Client: The target is a SWIM-type domain-containing protein from Pentapetalae: MSATSLVAETVWKSVESTRSVTQHQLSILHFLYGKNFERATKIVDQRGVKRISADPSGRYIFQVVGESRTKEDYYCFAENYCACYSFFYDIVNRREQLCCKHQLAARLAASLEACVEVKVTDEQLAQLLSKL

The starting nanobody is: EVQLVESGGGLVQPGGSLTLSCAASGSTSGIWEMAWYRQAPGKKRELVAGILFALITFYMDSVKGRFTISRDNAKNSVYLQMNSLRAEDTAVYYCAANEDGGIGSGDGYDYWGQGTLVTVSS

The two are predicted to dock like this:
Amino acid sequence: MSATSLVAETVWKSVESTRSVTQHQLSILHFLYGKNFERATKIVDQRGVKRISADPSGRYIFQVVGESRTKEDYYCFAENYCACYSFFYDIVNRREQLCCKHQLAARLAASLEACVEVKVTDEQLAQLLSKL
Amino acid sequence: EVQLVESGGGLVQPGGSLTLSCAASGSTSGIWEMAWYRQAPGKKRELVAGILFALITFYMDSVKGRFTISRDNAKNSVYLQMNSLRAEDTAVYYCAANEDGGIGSGDGYDYWGQGTLVTVSS
């Protein structure tokens, strides 16, 4: 884990534990993630992050609204994986960014309790995941 | 160009309430962060509260639970509801704003208002 990733994780853990954010913490996240952080804050503000939680397992996935013309939804797992082109291209292949905007939006919304909460059954979640 | 105009300051007794308003005019569509700062005589200017768009808010510790920032993007205005006022809240209050990509620090805001005086005194 790089020093930049350690700094980012330290800030995230603090925000998550307090369920709040300071201007200083926002400045650090903006510095580390750049434009992807800006885009993530817009997604959160528009209530574009759903947390889909299944009973009885307690498993969940984030559904994040797309910003493109297609308006396709993007799915992020709790394991910091996102099934979007930017995650694969920029993070996995080029290592140019620490995190895609969809993962940032999901984490920010979850940590600030700003998600749209959706409850489903384990069967319904399995059906959703089979289509990914 | 953006202009910020504060209003709502005045004299209030300890325990009282005031609502500050800041109206933004001009080319406002790019404004991401808006914030309230305050400066008491002989003190450094300090952040009071800020907001990204309309949902993500932050506050200095001493005002949490007493002050609430809100933003009406249709009116290009930001508000500071101040409750349970104390003598230490006496200051000139300034509105500040940044365009996309900026989260301010001290003098790092793109736009500032001229300030509105809040005096908390018996």
């Amino acid at each position: 884990m790089s020093a930049t990733s350690l700094v980012a994780e330290t800030v995230w853990k603090s925000v998550e534990s307090t369920r709040s954010v300071t201007q200083h913490q926002l400045s650090i996240l903006h510095f580390l993630y750049g434009k992807n952080f800006e885009r993530a804050t817009k997604i959160v503000d528009q209530r574009g992050v759903k947390r889909i939680s299944a009973d009885p397992s307690g498993r969940y996935i984030f559904q994040v609204v797309g910003e493109s013309r297609t308006k396709e939804d993007y799915y992020c797992f709790a394991e910091n994986y996102c099934a979007c082109y930017s995650f694969f291209y920029d993070i996995v292949n080029r290592r140019e960014q620490l995190c895609c905007k969809h993962q940032l939006a999901a984490r920010l919304a979850a940590s600030l309790e700003a998600c749209v909460e959706v409850k489903v059954t384990d069967e319904q979640l399995a059906q959703l995941l089979s289509k990914l | 160009e953006v202009q910020l105009v504060e209003s709502g300051g005045g004299l209030v007794q300890p325990g009282g309430s005031l609502t500050l308003s800041c109206a933004a005019s001009g080319s406002t569509s790019g404004i991401w962060e808006m914030a309230w700062y305050r400066q008491a005589p002989g003190k450094k200017r300090e952040l009071v509260a800020g907001i990204l768009f309309a949902l993500i808010t932050f506050y200095m510790d001493s005002v949490k639970g007493r002050f609430t920032i809100s933003r009406d993007n249709a009116k290009n205005s930001v508000y500071l509801q101040m409750n349970s006022l104390r003598a230490e809240d006496t200051a000139v209050y300034y509105c500040a704003a940044n365009e996309d990509g900026g989260i301010g620090s001290g003098d790092g805001y793109d736009y500032w208002g001229q300030g509105t005086l809040v005096t908390v005194s018996s």

How does it sit?

Consultant: Its CDR2 lies against target helix residues including Leu26, Thr41 and Asp45, while CDR1 and CDR3 reach Gln23 and His30. Numbering is sequential along each chain, not an antibody scheme. All structures and outcomes here are computed, not measured, so real binding may differ.

Client: Binder Trp32 touches target His30, Glu38 and Thr41, and Ala54's backbone hydrogen-bonds to Asp45. Summarise the consequence of Trp32Tyr with Ala54Thr.

Consultant: Greatly reduced predicted binding. No reliable pose emerges, and neither substitution can be blamed alone.

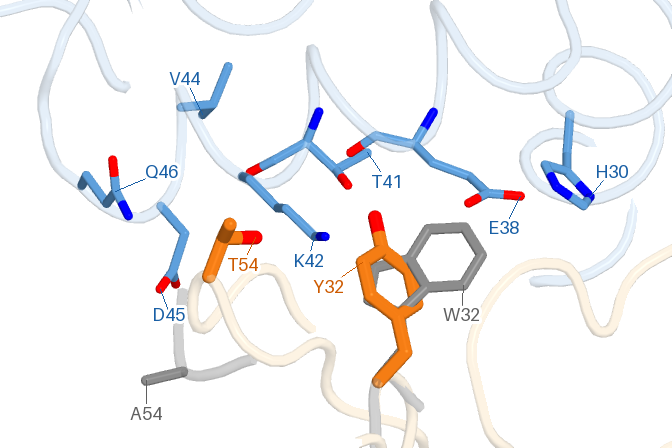
Trp32Tyr and Ala54Thr overlaid on the earlier pose, with old side chains gray, new ones orange and target residues, including His30 and Asp45, blue. Here and below, any dashes link polar atoms that lie close in one sampled model; a bond that most other predictions lack is treated as absent in the text.

Client: Binder Leu55 contacts target Asp45 and Arg47, while Ile103 meets Gln23, Leu26 and His30. How would binding shift with Leu55His and Ile103Met?

Consultant: It would likely weaken sharply. The candidate's placement is uncertain, leaving the cause open.

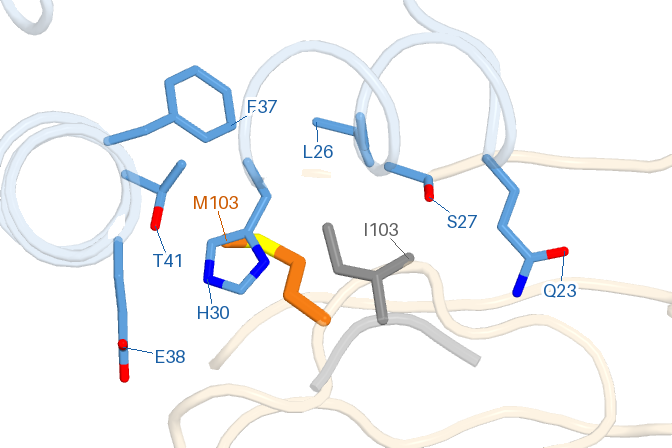
Ile103Met near target Gln23, Leu26 and His30.

Client: Phe58 in CDR2 rests on target Thr22, Gln23 and Leu26. Is Phe58Ser likely to strengthen binding?

Consultant: No, it probably weakens it greatly. There is no dependable pose; small, polar serine presumably cannot replace the ring's packing.

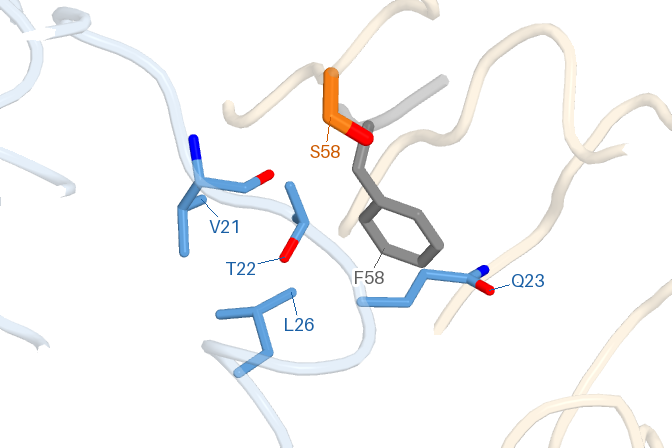
Phe58Ser beside target Thr22, Gln23 and Leu26.

Client: Binder Ile56 sits against target Thr41, Val44 and Leu112. Would Ile56Tyr bind better or worse than the running best?

Consultant: Far worse, by prediction, with no convincing placement. Tyrosine may be too bulky for this largely nonpolar patch.

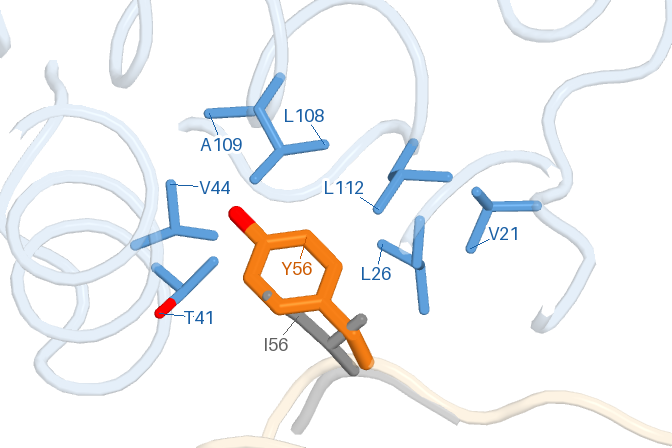
Ile56Tyr overlaid on the earlier pose, near target Thr41, Val44 and Leu112.

Client: Glu33 in CDR1 hydrogen-bonds to target Gln23. What is the consequence of Glu33Leu?

Consultant: Enhanced predicted binding, making this the running best. Leu33 makes no consistent contact, but binder Ile103's backbone now bonds to Gln23, while Trp32, Ile56 and Phe58 lose some packing. Removing a charge that is costly to bury may help.

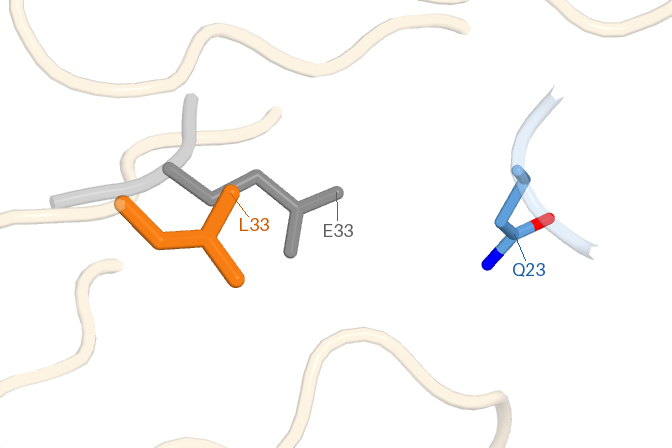
Glu33Leu beside target Gln23.

Client: Besides that bond, binder Ile103 touches target Leu26, Ser27 and His30; Gly104 grazes Gln23 and Ser27. How would Ile103Leu with Gly104His shift binding?

Consultant: It would likely fall steeply. Leu103 still meets Leu26 and His30, but its backbone bond moves to Ser27, which His104 only brushes. Other contacts come and go without clearly explaining the drop.

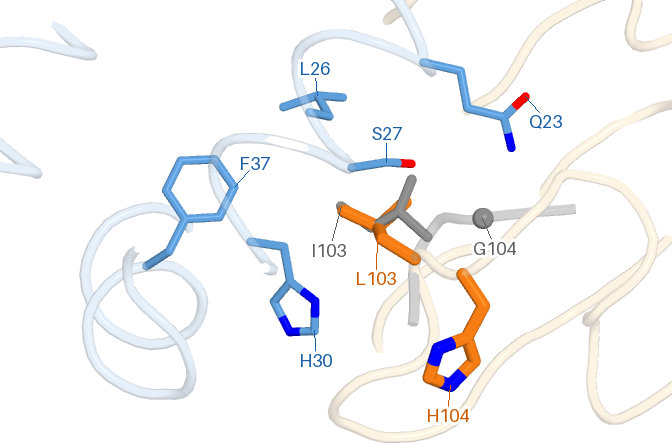
Ile103Leu and Gly104His near target Leu26, Ser27 and His30.

Client: Binder Phe53 lies on target Thr41, Lys42 and Asp45, with Ile103 placed as before. Is Phe53Arg with Ile103Arg likely to strengthen binding?

Consultant: Yes, likely, and both join Glu33Leu in the running best. The pose shifts. Arg53 keeps that packing and hydrogen-bonds to Thr41 and Glu38's backbone, while Arg103 finds no lasting partner. Binder Trp32 gains target Phe37 and Phe58 gains Val21, though Asp100 nears the similarly charged Glu38. Arginine's long stem and polar tip plausibly suit position 53, but neither substitution is isolated.

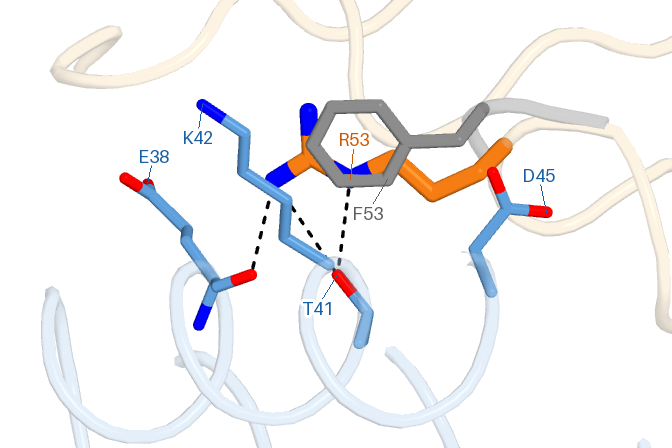
Phe53Arg among target Glu38, Thr41, Lys42 and Asp45.

Client: Binder Arg53 holds those bonds, and Tyr109 in CDR3 leans on target Gln23. Is Arg53Ile with Tyr109Asp better or worse than the running best?

Consultant: Far worse in predicted binding, without a trustworthy pose. Isoleucine cannot make arginine's side-chain bonds and aspartate lacks tyrosine's ring; either loss could matter.

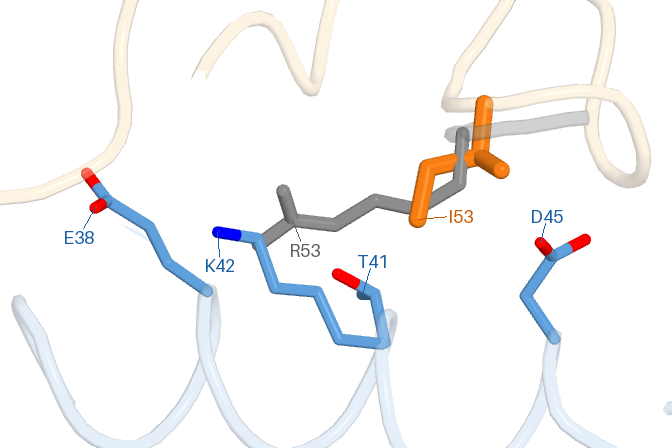
Arg53Ile near target Glu38, Thr41 and Asp45.

Client: Summarise the effect of Tyr109Asn alone, at that Gln23 contact.

Consultant: Reduced predicted binding. Asn109 hardly reaches Gln23, and although binder framework residue Leu47 now meets it, that apparently cannot replace the ring.

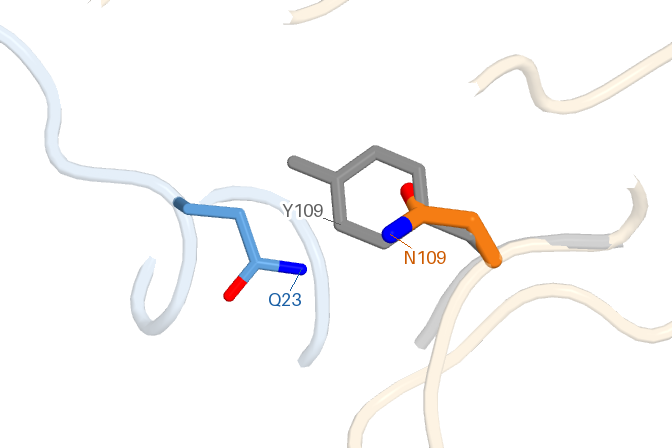
Tyr109Asn beside target Gln23.

Client: Binder Trp32 now nestles against target His30, Phe37 and Glu38. How would binding shift with Trp32Leu?

Consultant: It would likely weaken greatly. Leu32 has no stable contact, the pose moves, and binder Phe58 loses target Val21. Leucine seems too small to span tryptophan's patch.

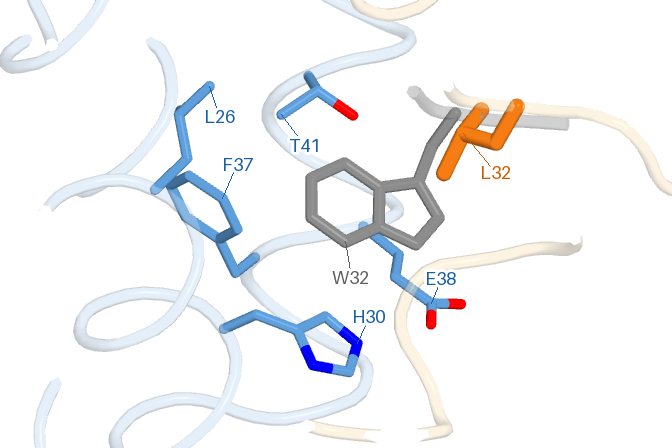
Trp32Leu near target His30, Phe37 and Glu38.

Client: The backbone of Gly101 in CDR3 hydrogen-bonds to target Glu38. Is Gly101Ile likely to strengthen binding?

Consultant: No, it probably weakens it severely. The binder repositions, with Ile101 against Ser27 and His30 instead. A branched side chain may prevent the loop shape that glycine allows.

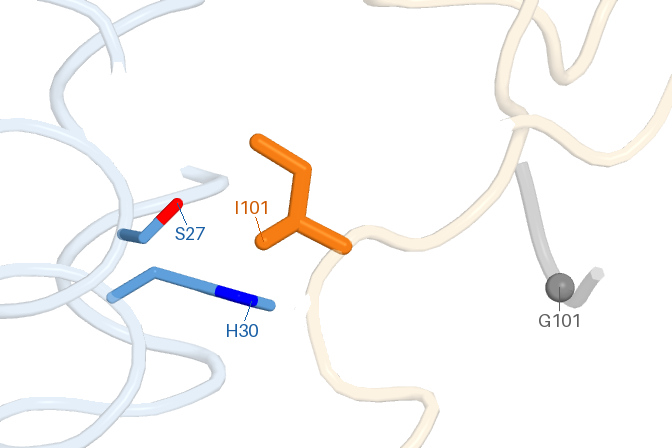
Gly101Ile near target Ser27 and His30, with the old binder overlaid on the new pose.

Client: Binder Trp32 covers target His30, Phe37 and Glu38; Leu55 touches Arg47 and Asp45, its backbone bonding to the latter. If I order Trp32Tyr with Leu55Tyr, should I expect better or worse binding?

Consultant: Expect far worse. Tyr32 keeps His30 and Glu38 but misses Phe37, and Tyr55 trades leucine's contacts for target Ala114. Either change could contribute.

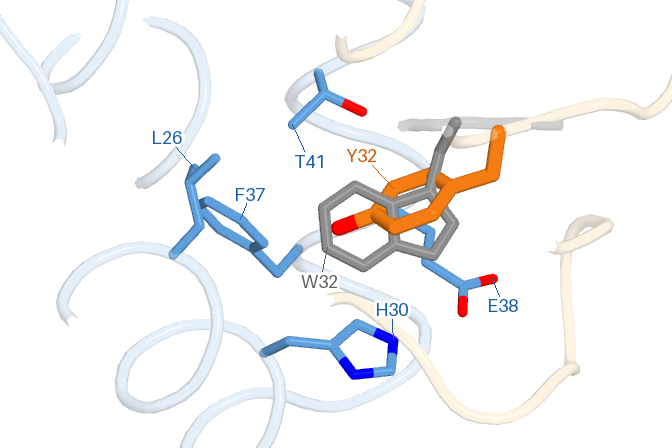
Trp32Tyr beside target His30, Phe37 and Glu38.

Client: From those same tryptophan and leucine contacts, what follows from Trp32Tyr with Leu55Gly?

Consultant: Greatly reduced predicted binding, with no settled pose. Every candidate carrying Trp32Tyr fares badly, but each has another substitution too.

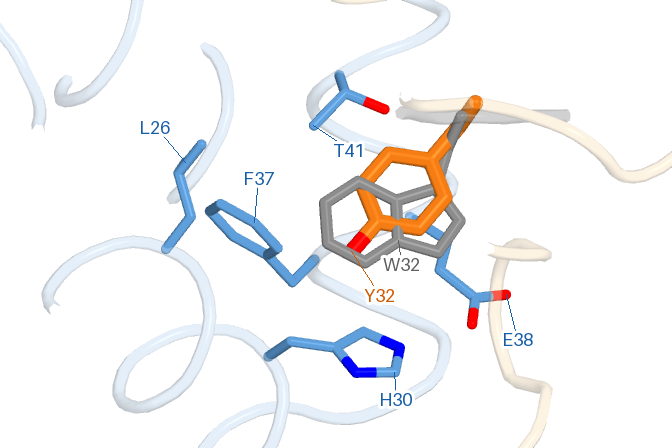
Trp32Tyr overlaid on the earlier pose, near target His30, Phe37 and Glu38.

Client: How would binding shift with Leu55Asp alone, where leucine meets target Asp45 and Arg47?

Consultant: It would likely drop sharply. No credible pose appears; aspartate probably sacrifices packing and repels Asp45, despite the nearby Arg47.

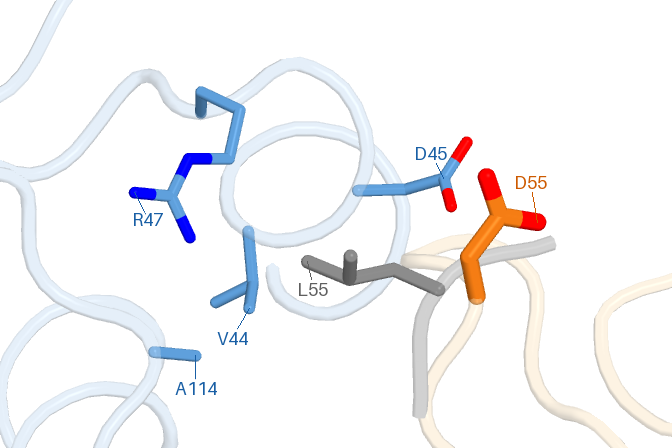
Leu55Asp overlaid on the earlier pose, near target Asp45 and Arg47.

Client: Is Tyr109Gln, replacing the ring against target Gln23, likely to strengthen binding?

Consultant: No, it probably weakens it. Gln109 only skims Gln23, although binder Leu55 and Ile56 gain target Val44. As with asparagine, an amide seems a poor substitute for the ring.

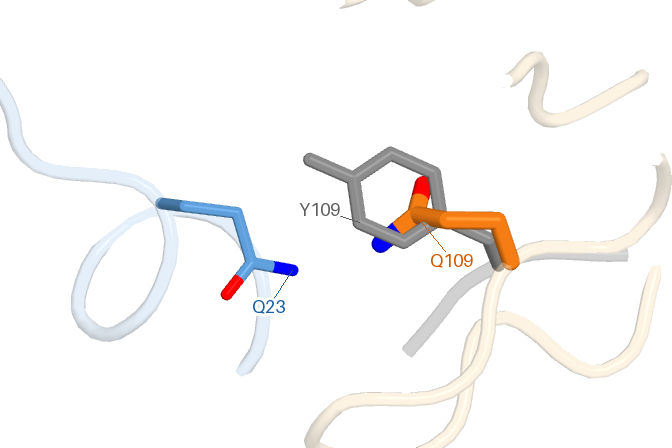
Tyr109Gln beside target Gln23.

Client: Which design is best overall?

Consultant: The one carrying Glu33Leu, Phe53Arg and Ile103Arg: EVQLVESGGGLVQPGGSLTLSCAASGSTSGIWLMAWYRQAPGKKRELVAGILRALITFYMDSVKGRFTISRDNAKNSVYLQMNSLRAEDTAVYYCAANEDGGRGSGDGYDYWGQGTLVTVSS

It is predicted to bind far better than the start, with a confidently modelled interface.

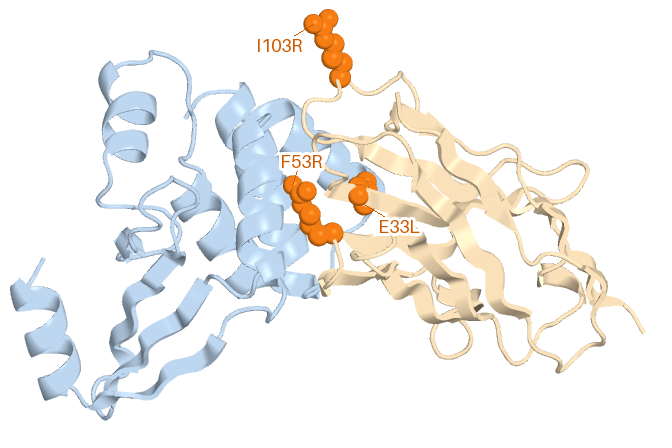
The final complex, with the target pale blue, the binder pale orange and the Glu33Leu, Phe53Arg and Ile103Arg side chains as orange spheres.

Client: What does this target want from a binder?

Consultant: The predictions favor aromatic packing: binder Trp32 on target His30, Phe37 and Glu38, Phe58 on Val21 and Leu26, and Tyr109 on Gln23. In CDR2, they favor aliphatic Leu55 against Asp45 and Arg47, Ile56 against Leu112, and backbone bonds from positions 54 and 55 to Asp45.

They also prefer leucine to glutamate at binder position 33, where it ends up against target Leu26, and keep Gly101, bonded to Glu38. Arg53 offers both packing and hydrogen bonds around Thr41, though its benefit appears only alongside Arg103. They argue against trading the rings for smaller side chains, adding bulk at 56 or 101, and placing a negative charge at 55.